# Substitutions in a minibinder against a Paenibacillus M24 metallopeptidase

The starting design is a 69-residue minibinder that lays its first helix across a set of target strands and sets a strand of its own alongside them. Its target is an M24 family metallopeptidase from an unclassified Paenibacillus, possibly just one domain of that protein.

Target sequence: MASGIRSSYPHGEASHKEIERGDTVILDFGATYEGYVSDITRTIAVGQPDSRLDDSYYLVLEAQKAGLRAIRSGMKSKELDSIIRAPFIREGMNAHFTHGAGHSIGLDIHEAPYISSRSEHKFAEHTIMTIEPGLYFQGVGGVRIEDDVLVKSEDNCTLSKSPKSDLLVLPFY

Starting design: MEEQMEILAEALDDFVEKLLAYLSGDDDVDVGLTEEEVEDLMRNAGSATVTPPAGDILISLWVRVEVVN

Here is the predicted structure of the unmutated complex.
Amino acid sequence: MASGIRSSYPHGEASHKEIERGDTVILDFGATYEGYVSDITRTIAVGQPDSRLDDSYYLVLEAQKAGLRAIRSGMKSKELDSIIRAPFIREGMNAHFTHGAGHSIGLDIHEAPYISSRSEHKFAEHTIMTIEPGLYFQGVGGVRIEDDVLVKSEDNCTLSKSPKSDLLVLPFY
Amino acid sequence: MEEQMEILAEALDDFVEKLLAYLSGDDDVDVGLTEEEVEDLMRNAGSATVTPPAGDILISLWVRVEVVN
Repeated sequence: MASGIRSSYPHGEASHKEIERGDTVILDFGATYEGYVSDITRTIAVGQPDSRLDDSYYLVLEAQKAGLRAIRSGMKSKELDSIIRAPFIREGMNAHFTHGAGHSIGLDIHEAPYISSRSEHKFAEHTIMTIEPGLYFQGVGGVRIEDDVLVKSEDNCTLSKSPKSDLLVLPFY
Repeated sequence: MEEQMEILAEALDDFVEKLLAYLSGDDDVDVGLTEEEVEDLMRNAGSATVTPPAGDILISLWVRVEVVN
């Protein structure tokens, strides 16, 4: 395990909110092996969520899948950012996407390059990138979906296969 | 790098599957966390680190729960 990993991830990003009926819950999974780091995020709901969160799940999924399909060697970071944001812009939701769409991952959990609207960086073959759009509504909740993708010259390979096609709704007791 | 990342993704997929099955009511799945640890993780939107079971792969696993306020 990398030094300081627990203090870097749990401290900085845990919400510490008691989960209530109708919440979406963002599960951010990580692992290390031989100094390498990988990351998967899935969003579930505890009880039937507000329709805005339910709709946002499928919009985030659309954006995330668009990014996964599009990424290629030689593509500029800003071009990929635009592709990922397009569904959010179409639905008037882009202001609710408040972080970067992804970054390189490998020996560090956050490595350059980053997916950014301003970056002219071109993705290199054999780079592994996260693609992790999200939508957040203060006082209501949020959604994020993340996978790692291996960049290839003419295609790419999504490394994580955990189901995401439907919002999993847990029973609220 | 690619080999290690493939191993990591497979381990993460397995961990995701187990946790979601457990949260959905499958009490027989071994997530690598105690019932109390899962309850605390979910109740307080916290985090947990899983010690890998004794086995063939030396992988560190963790999960963080995030709820937007």

The binder's first helix touches target F29, Y33, Y36 and the loop around K161, while its second strand lies near target I26 and L27. All structures and outcomes here are computed predictions, untested by experiment. Each candidate is made from the running best, initially the starting design, and compared with it.

## 1. L12Q

Is predicted binding to the target preserved, improved, or reduced following L12Q?

Result: Preserved in the prediction, and the starting design stays. L12, in the binder's first helix, rests against target F29, A31, S38, D39 and I40. Glutamine still touches F29 and I40 and hydrogen-bonds to S38 and the F29 backbone, which may offset the loss of a hydrophobic side chain.

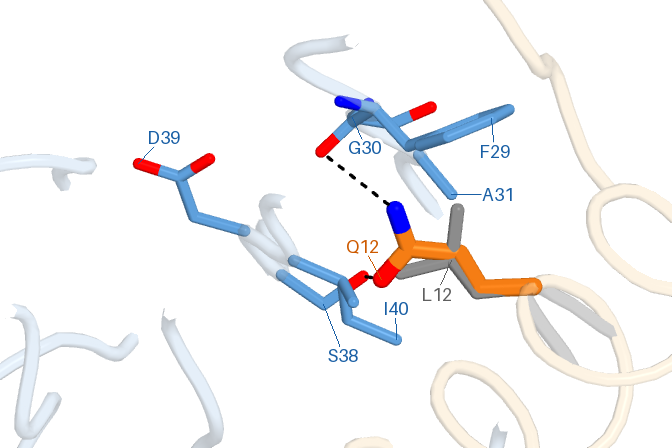
L12Q beside target F29, S38 and I40, with the old side chain in gray, the new one in orange and target residues in blue. These views use one predicted model apiece and draw its polar contacts as dashes; some don't hold up in repeat predictions, and the text doesn't count them.

## 2. I57K

Would the I57K variant be expected to bind weaker than the running best, or stronger?

Result: Stronger, most likely, and I57K is carried forward. This binder loop position touches target Y33 with either side chain, and binder M5 gains a contact with target I105. Lysine may suit a partly exposed site better, but the contacts give no clear explanation.

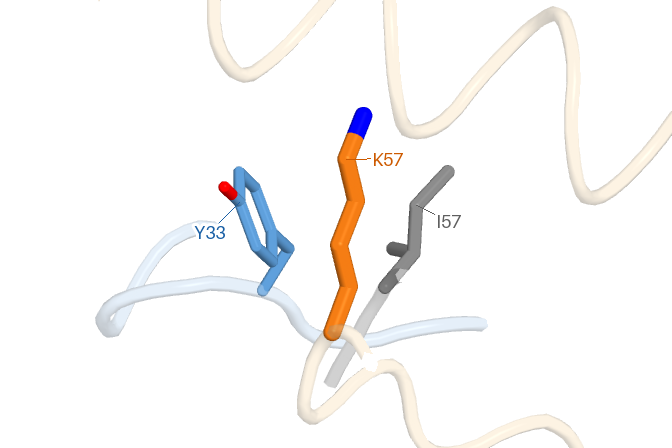
I57K next to target Y33.

## 3. A9H

Would A9H hurt the binder's modelled grip on the target?

Result: No, predicted binding holds steady, and the running best stays. A9, in the first helix, touches only target L159. Histidine also reaches target S38 and S160 and hydrogen-bonds to D148. Meanwhile binder M5 and L12 lose some contacts, so gains and losses may cancel.

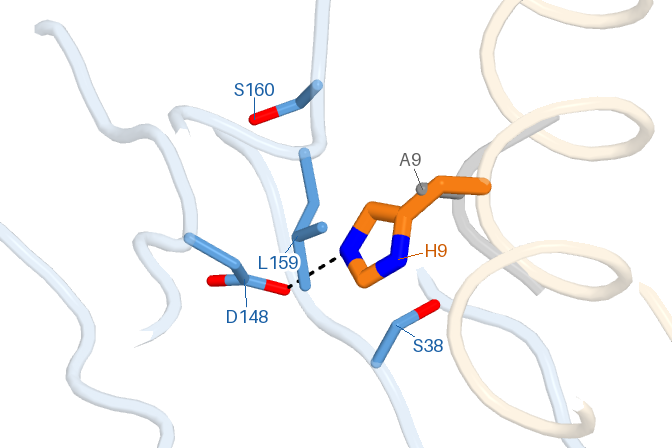
A9H among target S38, D148, L159 and S160.

## 4. M5E + L8V + W62S

Is predicted binding worse or better with M5E + L8V + W62S?

Result: Better in the prediction, and all three are carried forward. In the first helix, E5 keeps methionine's contacts with target Y36 and I128 but gives up V37, S38, I105 and G106. V8 retains most of leucine's site around target Y33 and Y36.

On the binder's second strand, S62 sheds tryptophan's contacts with target Y9, A31, T32 and V37, keeps the backbone pairing with G30, and adds a hydrogen bond to that backbone. Less bulk may let the binder settle more comfortably, though this candidate cannot separate the three effects.

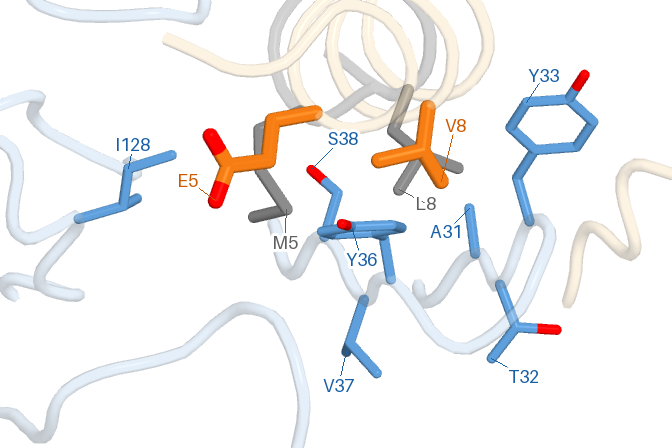
L8V and M5E near target Y33, Y36, V37 and I128.

## 5. L23V

Would you expect L23V to destabilise the binder–target complex?

Result: No, the complex is predicted to be stabilised, and L23V is carried forward. Both leucine and the shorter valine touch target L170 from the far end of the first helix. Elsewhere, binder K57 forms a salt bridge with target E34 as binder Q4 lets go of it, and binder A54 meets target Y33. The gain may come from this shift in seating.

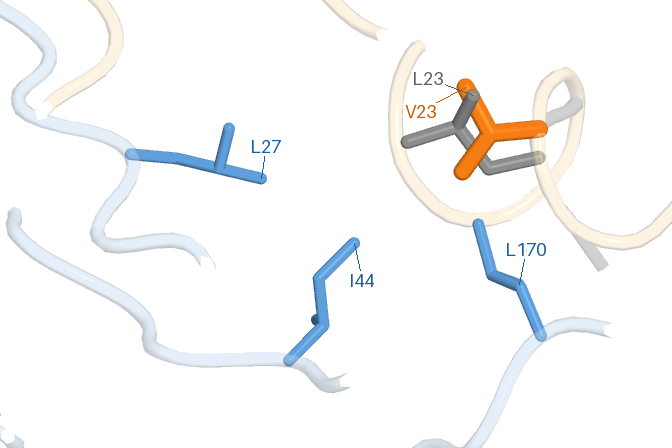
L23V with target L27, I44 and L170.

## 6. D13T

D13T: keep or toss, on predicted binding?

Result: Toss; predicted binding worsens. From the first helix, binder D13 hydrogen-bonds to target S162 and to the backbone of K161 and S162. Threonine touches both residues but makes none of these bonds. A carboxylate is well suited to accepting hydrogen bonds from a loop, which probably explains the drop.

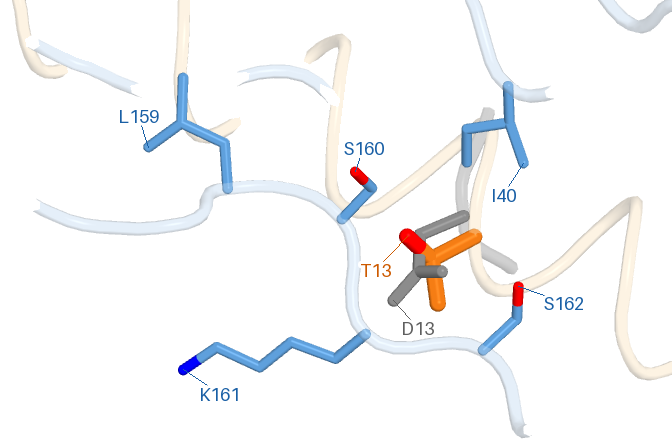
D13T against the target loop from L159 to S162.

## 7. L20I

Following L20I, is modelled binding preserved, improved, or reduced?

Result: Preserved in the model, so the running best keeps leucine. This first-helix position trades a contact with target P163 for one with target R42. The two side chains match in size and hydrophobicity, and the site appears to accept either.

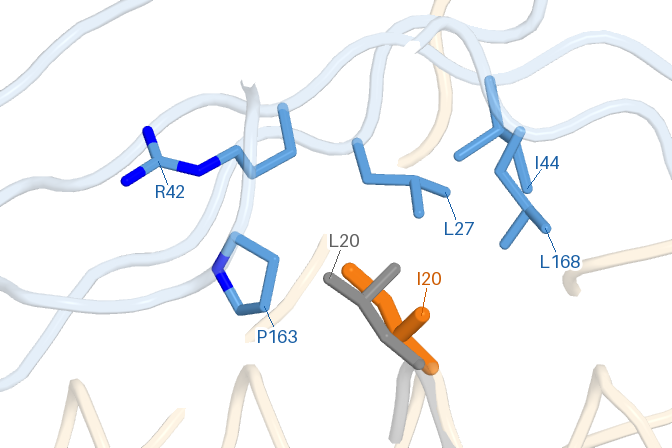
L20I near target R42, P163 and L168.

## 8. E66Q

Would the E66Q variant be predicted to bind weaker than the running best, or stronger?

Result: Weaker, most likely, so E66 stays. On the binder's second strand, E66 pairs its backbone with target I26 and forms a salt bridge with target R144. Glutamine keeps the pairing but offers R144 only a neutral hydrogen bond and loses the side-chain contact with I26. Its shape is so similar that the missing charge is the likely cause.

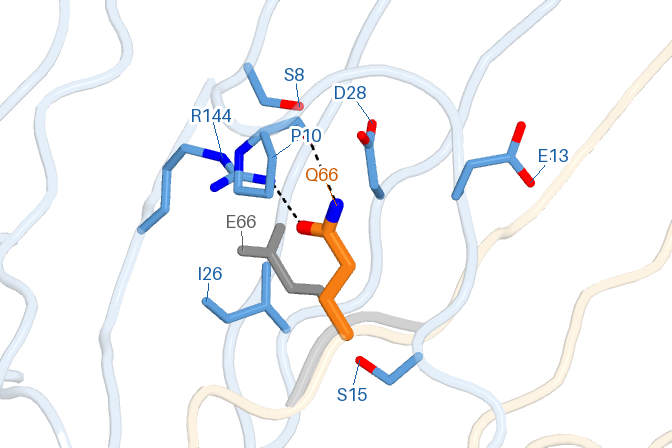
E66Q beside target I26 and R144.

## 9. K57Y

Would K57Y be expected to hurt the binder's grip?

Result: Yes, it is predicted to weaken binding, and lysine stays. By this point binder K57 has its salt bridge with target E34, whereas tyrosine finds no lasting contact from this loop. Binder Q4 takes up E34 again, but apparently does not make up for the lost charge pair.

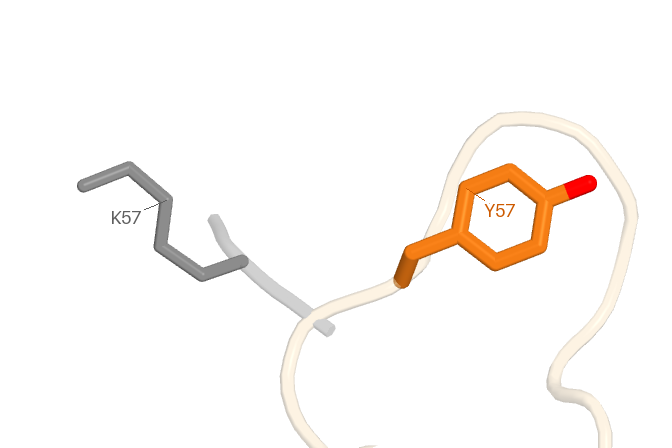
K57Y, with the old binder laid onto the new pose and no target residue close enough to be drawn.

## 10. I7M

Is computed binding worse or better with I7M?

Result: Worse, as computed, so I7 stays. Both side chains touch target Y33 from the first helix, but in the variant binder M1 moves from target I128, L150 and L159 to Y36. The more flexible methionine may seat the start of the helix differently; the local contact does not explain the loss.

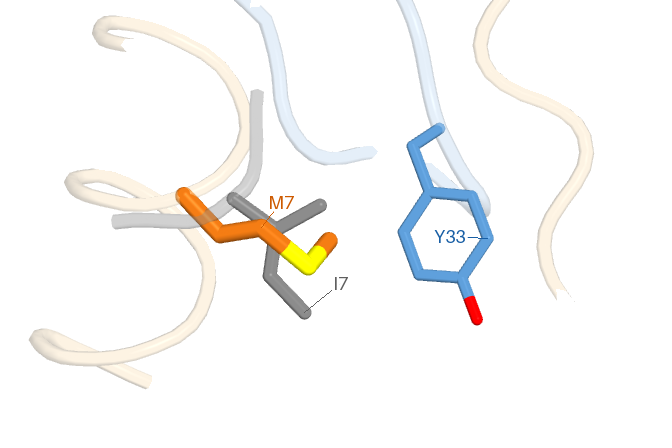
I7M next to target Y33.

## 11. A45V

Would you expect A45V to destabilise the complex?

Result: Yes, the prediction is for a large destabilisation, and A45 stays. This binder loop residue makes backbone hydrogen bonds with target S15 and H16. Valine touches target H16, K17 and E18 but loses those bonds, and the bond from binder N44 to target K17 also goes. A branched side chain probably holds the two backbones apart.

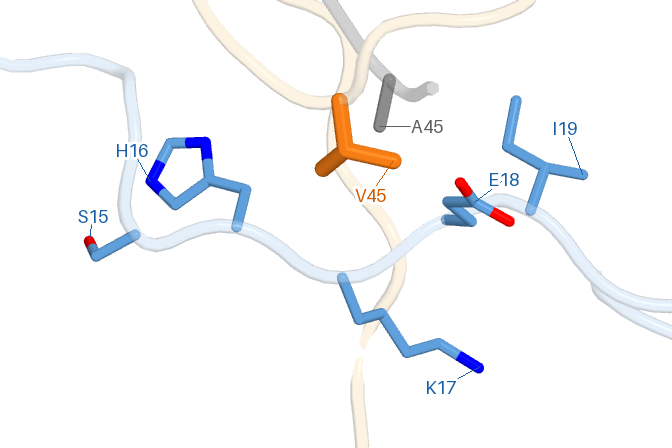
A45V along target residues S15 to I19.

## 12. V65W

V65W: keep or toss, going by predicted binding?

Result: Toss; predicted binding is far worse. V65, on the second strand, touches target L27 and makes a backbone hydrogen bond with target S15. Tryptophan adds contacts with target I19 and V25, yet the S15 bond disappears, as does binder N44's bond to target K17. The large ring seems to wedge open a close fit.

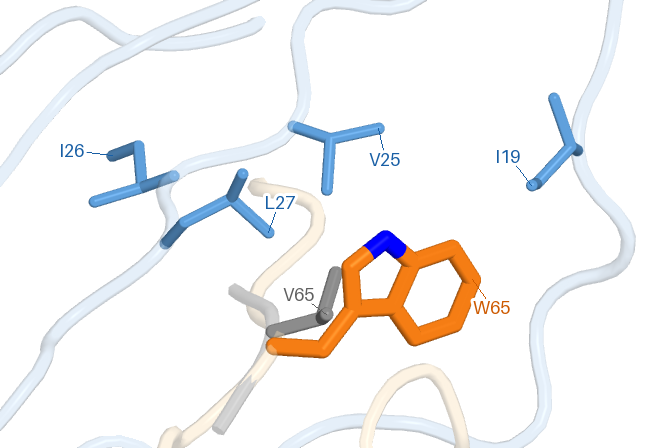
V65W among target I19, V25, I26 and L27.

## 13. E5M

Is predicted binding preserved, improved, or reduced following E5M?

Result: Sharply reduced in the prediction, so E5 stays. Restoring methionine to this first-helix position adds target V37 and G106 to the contacts with Y36 and I128, while binder M1 leaves target I128, L150 and L159. This reversal isolates one substitution from candidate 4 and suggests that M5E contributed to that gain. Why is unclear, since glutamate shows no salt bridge or hydrogen bond with the target.

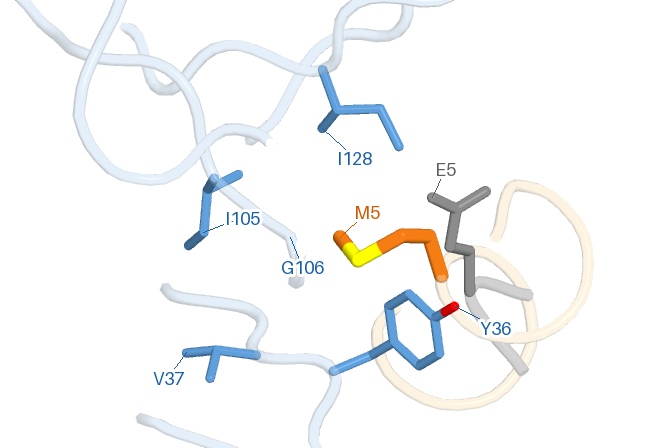
E5M near target Y36, V37, G106 and I128.

## 14. D13T + E66S + N69Q

Would D13T + E66S + N69Q be expected to bind weaker than the running best, or stronger?

Result: Weaker, most likely, and none is kept. In the first helix, T13 retains a hydrogen bond to the backbone of target K161 but none to S162. On the strand, S66 still pairs with target I26 but loses the R144 salt bridge. At the binder's tail, Q69 meets target K17 and G139 just as asparagine does. The drop fits the earlier single substitutions at 13 and 66, while N69Q's own effect is unknown.

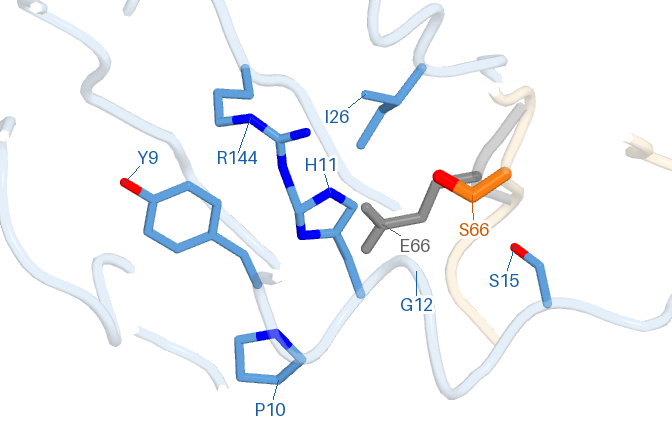
E66S with target S15, I26 and R144.

## 15. V23G

Would V23G hurt the binder's predicted grip?

Result: Yes, it is expected to weaken binding, and valine stays. Glycine hardly reaches target L170 and tends to loosen helices. Since valine also outperforms leucine, this binder position seems to favor a compact hydrophobic side chain.

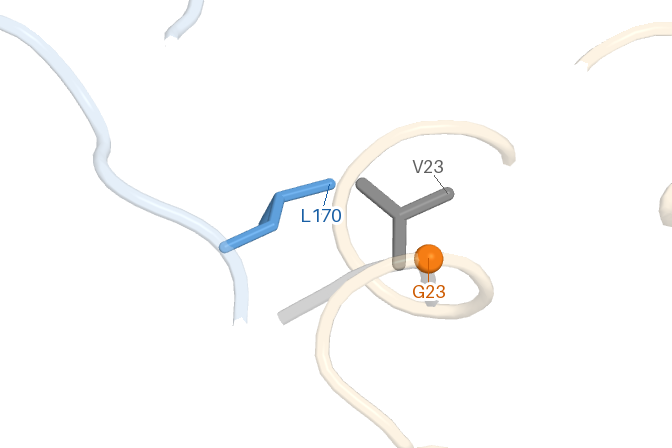
V23G opposite target L170.

## 16. R43H + N44D + E66F

Is modelled binding worse or better with R43H + N44D + E66F?

Result: Far worse in the model, and none is kept. In the binder's second helix, H43 preserves the backbone bond to target I19, but D44 loses the one to target K17 and puts a negative charge near target E18. On the strand, F66 touches target E13 and I26 but gives up the R144 salt bridge. Repulsion and the lost charge pair may both contribute, though their shares cannot be separated.

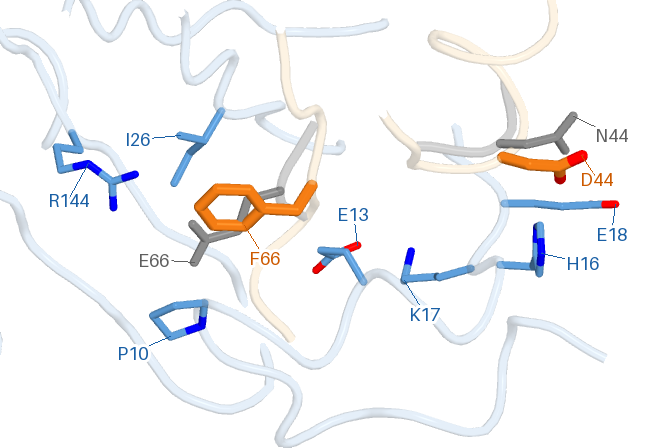
E66F and N44D near target E13, K17, E18, I26 and R144.

## The best design

The overall best is candidate 5, carrying M5E + L8V + L23V + I57K + W62S. It is predicted to bind far better than the starting design, with a confidently modelled interface.

Final design: MEEQEEIVAEALDDFVEKLLAYVSGDDDVDVGLTEEEVEDLMRNAGSATVTPPAGDKLISLSVRVEVVN

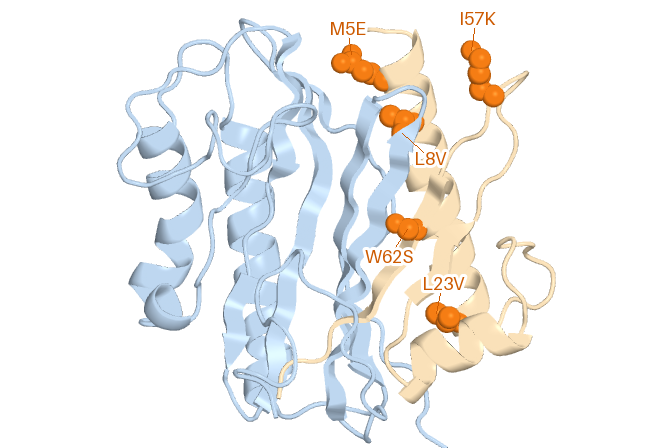
The whole final complex, with the target in pale blue, the binder in pale orange and the side chains that differ from the start as orange spheres.

## What does this target want from a binder?

The predictions favor a helix with a mostly hydrophobic face: binder I7 and V8 against target Y33, L12, F15, V16 and L19 around target F29, and a compact V23 at target L170. Position 12 also accepts glutamine, 9 histidine and 20 isoleucine. Glutamate is preferred to methionine at 5, and isoleucine to methionine at 7.

They also favor three charged binder residues: D13 for the target's K161–S162 loop, K57 for target E34, and E66 for target R144. Backbone hydrogen bonds carry much of the rest, joining binder 60, 62, 64 and 66 to target T32, G30, D28 and I26, and binder 43 to 45 to the target loop from S15 to I19. Small side chains, A45 and V65, appear to let the backbones meet.

The predictions disfavor added bulk at binder 45 or 65, glycine at 23, loss of charge at 13, 57 or 66, and possibly an acid near target E18. Extra contacts alone are a poor guide, since both V65W and E5M touch more target residues at the substituted position and are predicted to bind far worse.